Nanobody mutations against a putative Wolbachia toxin

An arginine on a beta strand, within reach of two nanobody loops, is the landmark of this site on a putative addiction module toxin from an unclassified Wolbachia.

Target sequence: MEPKEYKIKFLESVDKKDLPRIPKKERETIKKAIAERLKTDPANRGEALRYGLKGYRRLKVGKCRVVYQINVIQYLVTVVSIKYRKDVYKKKIKSV

Starting nanobody: DVQLVESGGGLVHPGGSLRLSCAASGRTFDLDAVGWFRQAPGKDREFVAAIVLFIDKTYYADSVQGRFTISRDNDKNSVYLQMNSLKPEDTAVYYCAAVEEVDDLSVAGEYDYWGRGTQVTVSS

Modelled complex:
């Protein structure tokens, strides 16, 4: 059985606000890489988000963090956020 | 990094209103969400409200639903908490918090940046 390919949509705000913050020479490459990774089996590509963000998933693509939503009926992935990660080391400190 | 400064706290009678402001500065473009938490004396910090910046989705604790409204001003890098129909149990220090990658908006430990807080007192 061949995997069904999803159509990839970027929100207008991603095109107007998020992508321009990515270095100009990397924008097309990153956009293509996101589309390629999410076109098949997008429900298993990233991490599911929880309460308040239920129904959204986050994926790392190169230096970017991508938040997307899946419509399994229409075979549509909507990219709602792209954040370009700088070389700054990040760590998550859990509250105990 | 990100710095958060709260303002707008004060003393108000029950049934009154206050509007809290949270001004964000620094590397704010990486933030997923901004939230408000509050802590009453002798109690744990509790979630109040949050806004997800990339989709403008809002989330509220049950105790404030319908009375409080979170909003933002994109041009000023600011988030607001309009607090209406205030009750004595709303008395607390209110903290603005921001997070770059959030999984659970209601969990204080998920938030990376915190303001110093602003006191809200609801008293006769």
């Amino acid at each position: 059985m061949e995997p069904k390919e999803y159509k990839i949509k970027f929100l207008e705000s991603v095109d107007k606000k998020d992508l321009p913050r990515i270095p100009k020479k990397e924008r097309e490459t990153i956009k293509k890489a996101i589309a390629e990774r999410l076109k098949t089996d997008p429900a298993n590509r990233g991490e599911a988000l929880r309460y308040g963000l239920k129904g959204y998933r986050r994926l790392k693509v190169g230096k970017c963090r991508v938040v997307y939503q899946i419509n399994v009926i229409q075979y549509l992935v909507t990219v709602v956020s792209i954040k370009y990660r700088k070389d700054v080391y990040k760590k998550k400190i859990k509250s105990v | 990094d990100v710095q958060l400064v709260e303002s707008g706290g004060g003393l108000v009678h029950p049934g009154g209103s206050l509007r809290l402001s949270c001004a964000a500065s620094g590397r704010t473009f990486d933030l997923d969400a901004v939230g408000w938490f509050r802590q009453a004396p002798g109690k744990d910090r509790e979630f109040v409200a949050a806004i997800v910046l990339f989709i403008d989705k809002t989330y509220y604790a049950d105790s404030v639903q319908g009375r409080f409204t979170i909003s933002r001003d994109n041009d000023k890098n600011s988030v607001y908490l309009q607090m209406n129909s205030l009750k004595p149990e709303d008395t607390a220090v209110y903290y603005c918090a921001a997070v770059e990658e959030v999984d659970d908006l209601s969990v204080a430990g998920e938030y990376d940046y915190w303001g110093r807080g602003t006191q809200v007192t609801v008293s006769s």

The structures here are predicted by computer, and every outcome is calculated from their interfaces rather than measured. Numbering is sequential along each chain, not an antibody scheme.

That arginine, the target's Arg58, joins Arg65 and Lys83 in facing acidic residues on the binder's CDR1 and CDR3 loops. CDR2 meets the target's Leu53, Tyr56, Val67 and Val80. Each design mutates the parent sequence, meaning the best binder so far, and is compared with it.

1. Problem: What do I55K and L105F do together? Solution: The design scores below the parent sequence. The binder's Ile55 rests against the target's Tyr56 and Val80, and its Leu105 against Gly52, but the variant cannot be placed reliably. Lysine may suit that nonpolar patch poorly, though either mutation could be responsible.

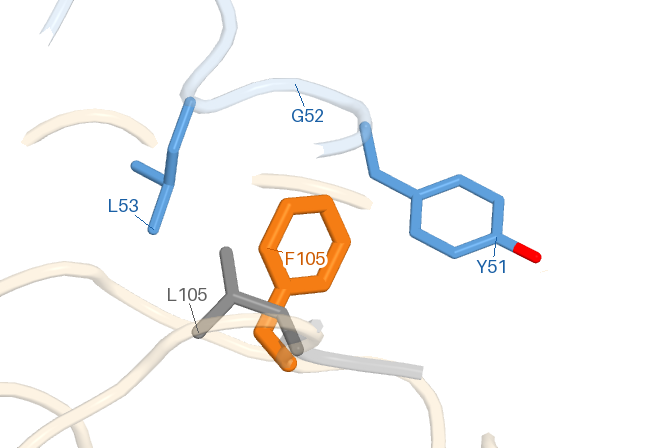
L105F is shown with the old side chain gray, the new one orange, and target Tyr51, Gly52 and Leu53 blue. Dashes in these pictures mark polar contacts in a single prediction; the text counts only contacts that most of the models share.

2. Problem: How does I55T fare alone? Solution: It is predicted to be harmful. No dependable binding arrangement emerges. Threonine keeps isoleucine's branching but is smaller and more polar, so it probably covers the target's Tyr56 and Val80 less well.

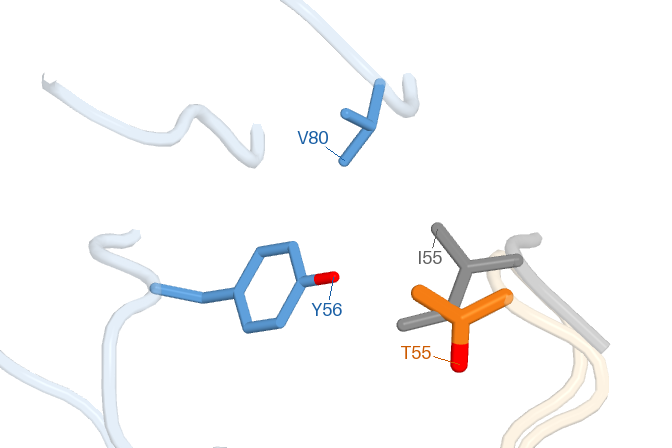
I55T appears beside target Tyr56 and Val80.

3. Problem: What follows from L31S with K57Y? Solution: The calculation disfavors the pair. In the parent sequence, Leu31 hydrogen-bonds through its backbone to target Lys83, while Lys57 only grazes target Gly52. The variant's placement is uncertain, and these contacts offer no clear explanation.

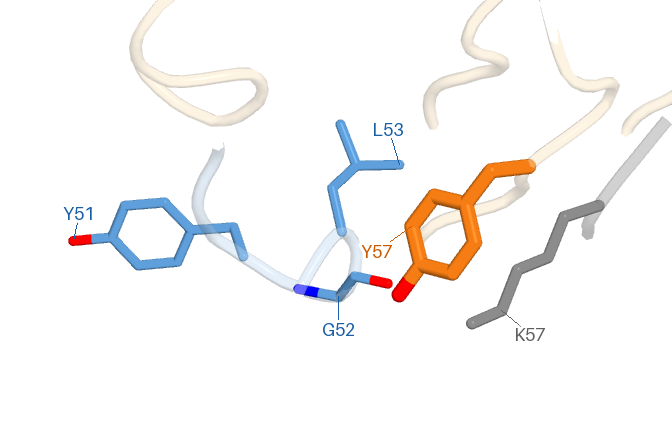
K57Y is drawn with target Tyr51, Gly52 and Leu53.

4. Problem: How do E101D and G109E in CDR3 compare? Solution: They score below the parent sequence. The binder's Glu101 lies along target Arg58 and forms a salt bridge with Arg65, while its Gly109 skims the target's C-terminal tail. Aspartate's shorter reach could matter, but the modelled complex is too uncertain to tell.

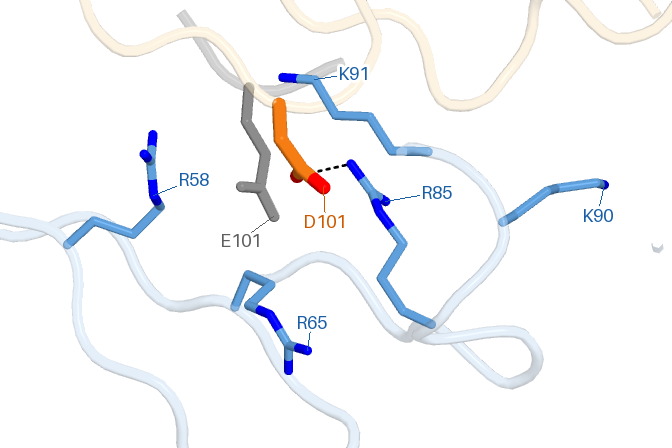
E101D is shown among target residues including Arg58, Arg65 and Arg85.

5. Problem: What does G109Y do? Solution: It is predicted to be harmless, but brings no gain and is not kept. Like the glycine, tyrosine only brushes the target's tail around Lys94 and Ser95, apparently finding little to grip.

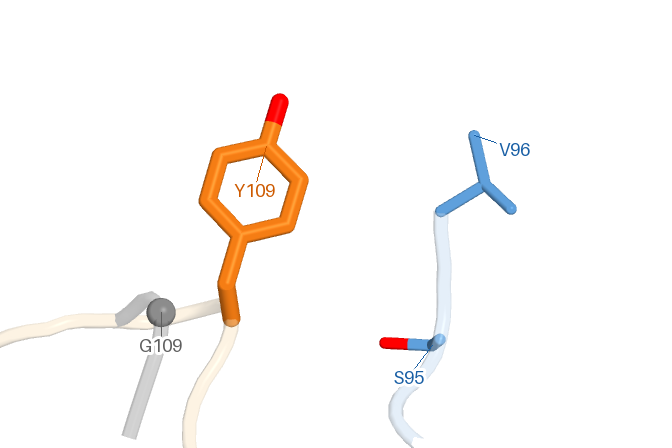
G109Y appears with target Ser95 and Val96.

6. Problem: What about R27I with G109A? Solution: The design scores level with the parent sequence, which stays. Binder position 27 has no lasting contact before or after, and Ala109 gives up a faint touch on the tail. A salt bridge appears between binder Glu100 and target Arg85, without net benefit.

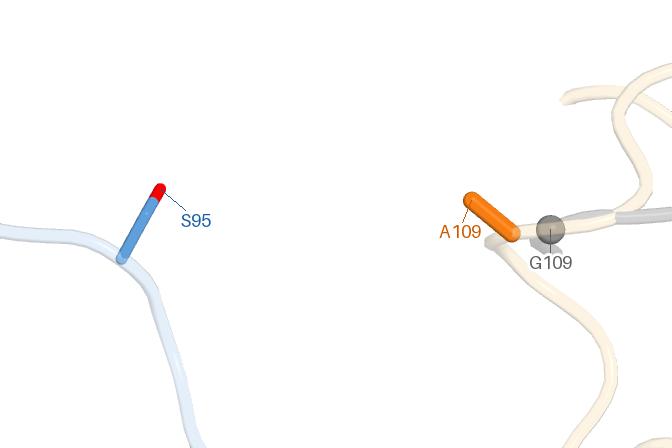
G109A is drawn near target Ser95.

7. Problem: How do D32S and L105I fare? Solution: Together they are predicted to be harmful. The binder's Asp32 forms salt bridges with target Arg58 and Lys83, which neutral serine cannot replace. That is a plausible cause, but isoleucine also reshapes the side chain beside target Gly52, and the variant has no reliable docking position.

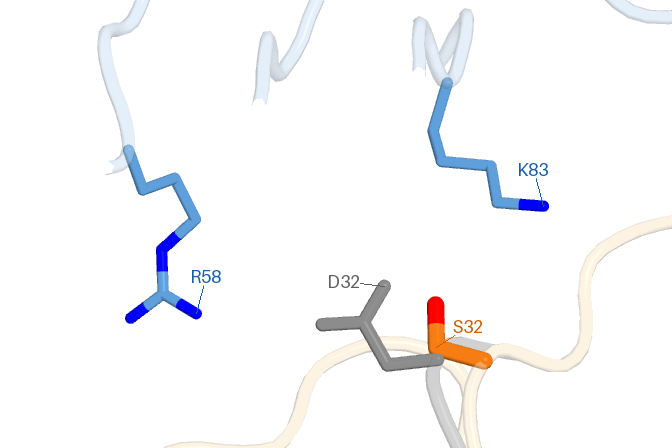
D32S is shown with target Arg58 and Lys83.

8. Problem: What happens with D32N and E110I? Solution: This design is disfavored. Asparagine keeps the shape of binder Asp32 without its charge, and isoleucine removes an acid lightly touching target Arg50. The new arrangement is unclear, but shedding negative charge probably suits this basic surface poorly.

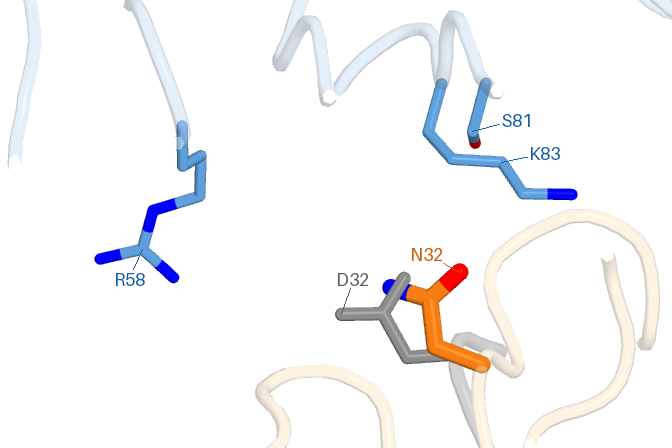
D32N appears beside target Arg58, Ser81 and Lys83.

9. Problem: What is the effect of D30E? Solution: It scores about the same and is not carried forward. Binder residue 30 hydrogen-bonds to target Lys83 through its backbone either way, which may explain why side-chain length matters little.

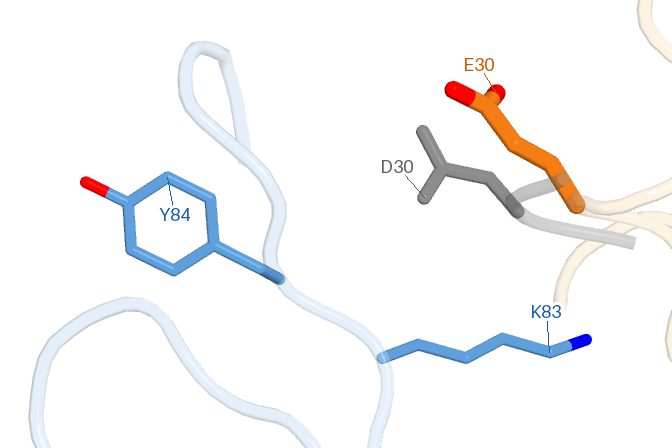
D30E is drawn with target Lys83 and Tyr84.

10. Problem: How do V52F and I55L in CDR2 turn out? Solution: They score below the parent sequence. The binder's Val52 sits against target Leu53, and its Ile55 against Tyr56 and Val80. Both replacements are hydrophobic, yet no trustworthy complex results, suggesting that size or shape matters at one or both positions.

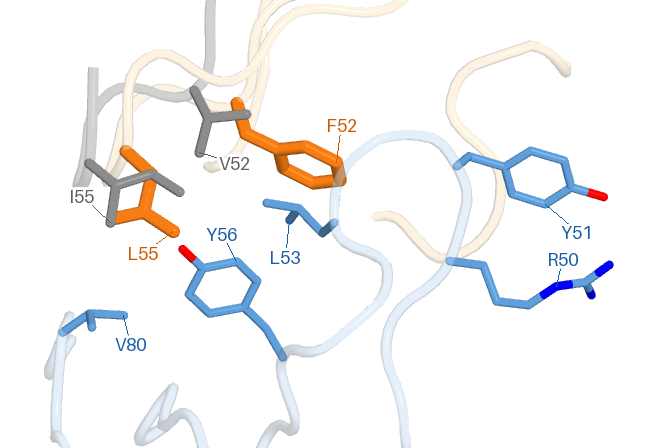
V52F and I55L are shown with target residues including Leu53, Tyr56 and Val80.

11. Problem: What does R27F do? Solution: It is predicted to be harmless but no improvement, so the parent sequence stays. The arginine has no steady partner, and phenylalanine merely grazes target Arg21, seemingly too lightly to matter.

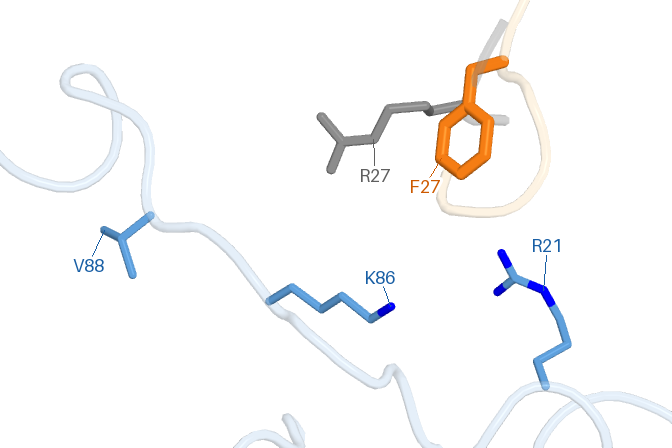
R27F appears with target Arg21, Lys86 and Val88.

12. Problem: How does D103Y fare? Solution: It scores above the parent sequence and is carried forward. Binder residue 103 loses its salt bridge to target Arg58 but keeps its backbone-to-backbone hydrogen bond with Arg50, and the new ring settles against Glu47 and Leu49. Covering this target loop appears to be worth more than the charge pair, perhaps because binder Asp32 also partners Arg58.

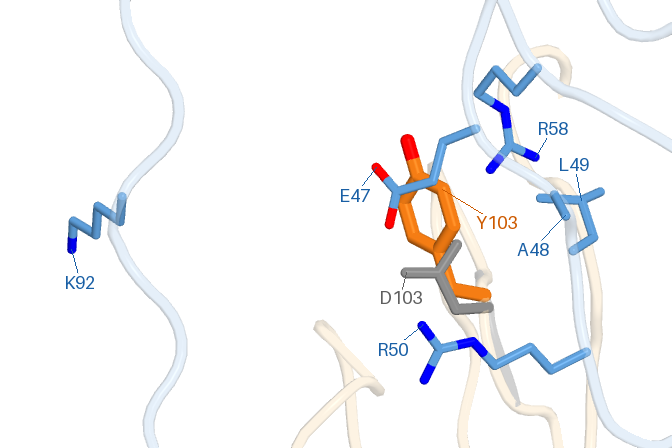
D103Y is drawn with target residues including Glu47, Leu49, Arg50 and Arg58.

13. Problem: What follows from E101D with Y103G? Solution: The calculation disfavors the design. The binder's Asp101 forms salt bridges with target Arg65, Arg85 and Lys91, and its Asp30 gains one with Arg21. However, binder Gly103 keeps only a faint touch on target Arg50, and binder Leu105 leaves target Leu53. The added charge pairs apparently cannot repay the lost packing and backbone bond.

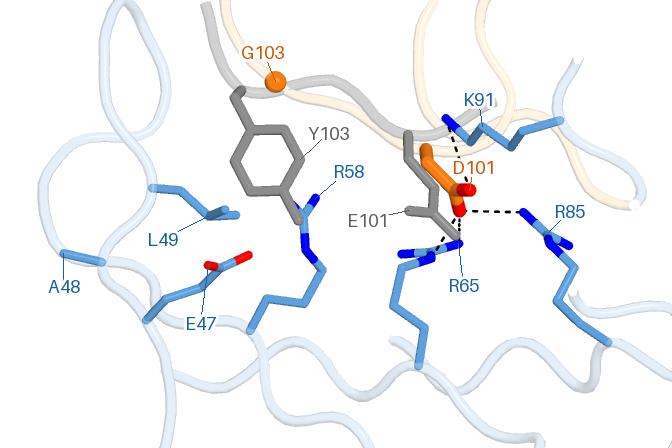
E101D and Y103G appear with target residues including Glu47, Leu49, Arg65, Arg85 and Lys91.

14. Problem: What about E101W with E110Q? Solution: The pair is predicted to be harmful. Tryptophan lies against target Arg58, Arg65 and Arg85 but cannot keep the salt bridge to Arg65. Binder residue 110 loses its backbone hydrogen bond to target Lys94, and binder Tyr103 slips off target Leu49. Any of these losses could contribute.

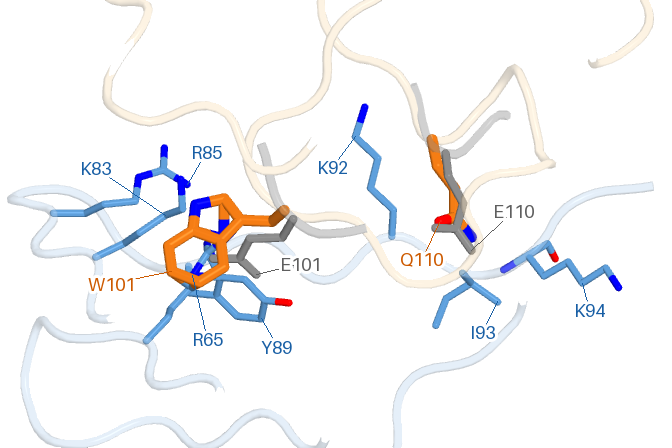
E101W and E110Q are shown with target residues including Arg65, Arg85 and Lys94.

15. Problem: How do V52L and Y103V compare? Solution: They score below the parent sequence. Valine is probably too short to span target Glu47 and Leu49 as tyrosine does, and leucine may crowd target Leu53. With the binder's position unresolved, neither cause is established.

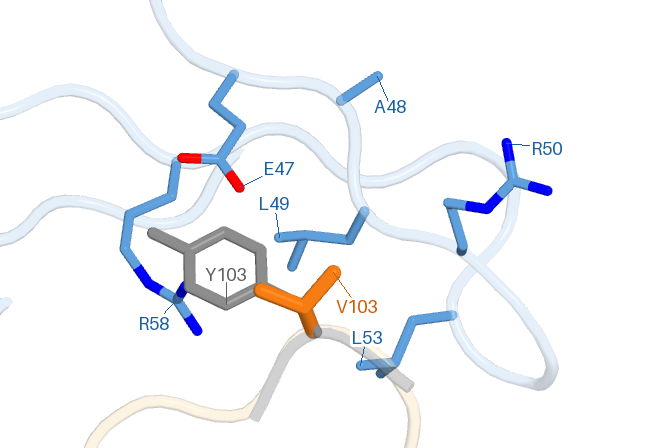
Y103V is drawn with target residues including Glu47, Leu49 and Arg50.

16. Problem: What do D32L and Y59R do? Solution: The design scores far below the parent sequence. Leucine removes the acid paired with target Arg58 and Lys83. Arginine replaces binder Tyr59, which rests on target Gly52 and hydrogen-bonds to its backbone. No credible placement emerges, possibly because both mutations make the binder more positive against a basic site.

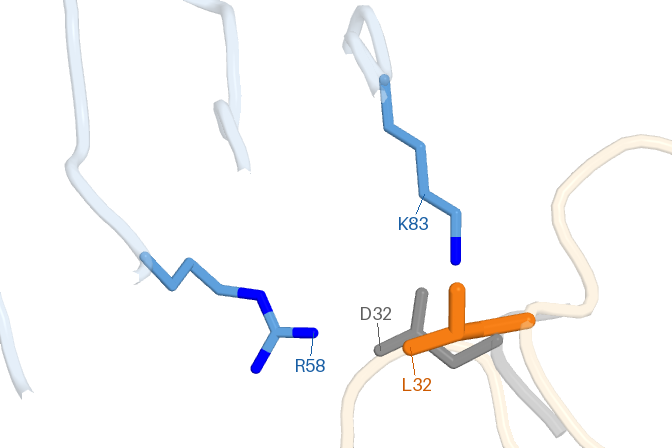
D32L, laid onto the earlier design's pose, appears with target Arg58 and Lys83.

17. Problem: What do Y59E and S106N do? Solution: The design scores far above the parent sequence, and both mutations are kept. Binder Glu59 stays against target Gly52 without tyrosine's hydrogen bond, and binder Asn106 contacts target Tyr51 as serine does. Nearby, the binder's Lys57 settles onto Gly52, while its Asp104 and the backbone of its Leu105 gain hydrogen bonds to the Tyr51 backbone. The gain may come from closer seating on this target loop, though neither mutation can be credited alone.

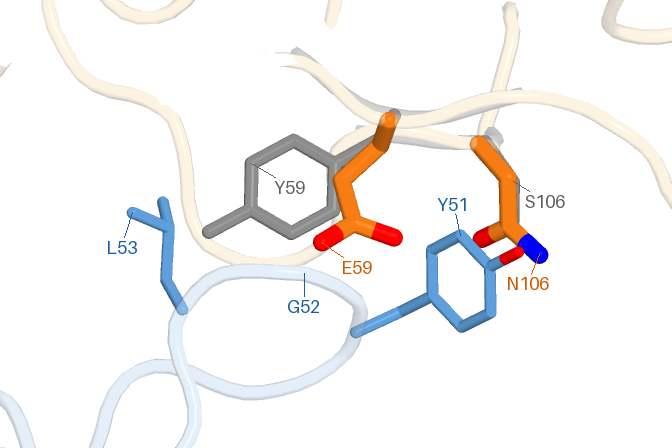
Y59E and S106N are shown with target Tyr51, Gly52 and Leu53.

The best design overall carries D103Y, Y59E and S106N. It scores far above the starting nanobody, and its interface is predicted with moderate confidence.

Final sequence: DVQLVESGGGLVHPGGSLRLSCAASGRTFDLDAVGWFRQAPGKDREFVAAIVLFIDKTEYADSVQGRFTISRDNDKNSVYLQMNSLKPEDTAVYYCAAVEEVYDLNVAGEYDYWGRGTQVTVSS

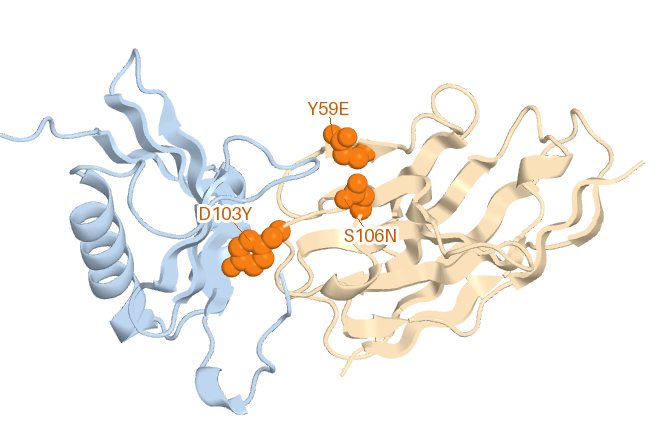
The whole final complex shows the target in pale blue and the binder in pale orange, with the Y59E, D103Y and S106N side chains as orange spheres.

The predictions favor a binder that follows the target loop from Glu47 to Leu53 closely. Tyrosine at binder position 103, the only mutation to score higher on its own, supplies broad packing, while residues 103 to 105 hydrogen-bond to the loop's backbone. The binder's Glu59 and Asn106 are favored as a pair.

The target's basic residues call for acids: in the final model, binder Asp32 pairs with target Arg58 and Lys83, Glu101 with Arg65, Glu100 with Arg85, Asp104 and Glu110 with Arg50, and Asp112 with Lys94. The nonpolar patch is matched by the binder's hydrophobic Val52, Phe54 and Ile55.

The calculation argues against a polar residue at binder position 55. On the weaker evidence of paired mutations, it also disfavors neutralizing Asp32, replacing Glu101, enlarging Val52 or shrinking Tyr103. Positions 27, 30 and 109 tolerate some changes, but show no predicted gain from them.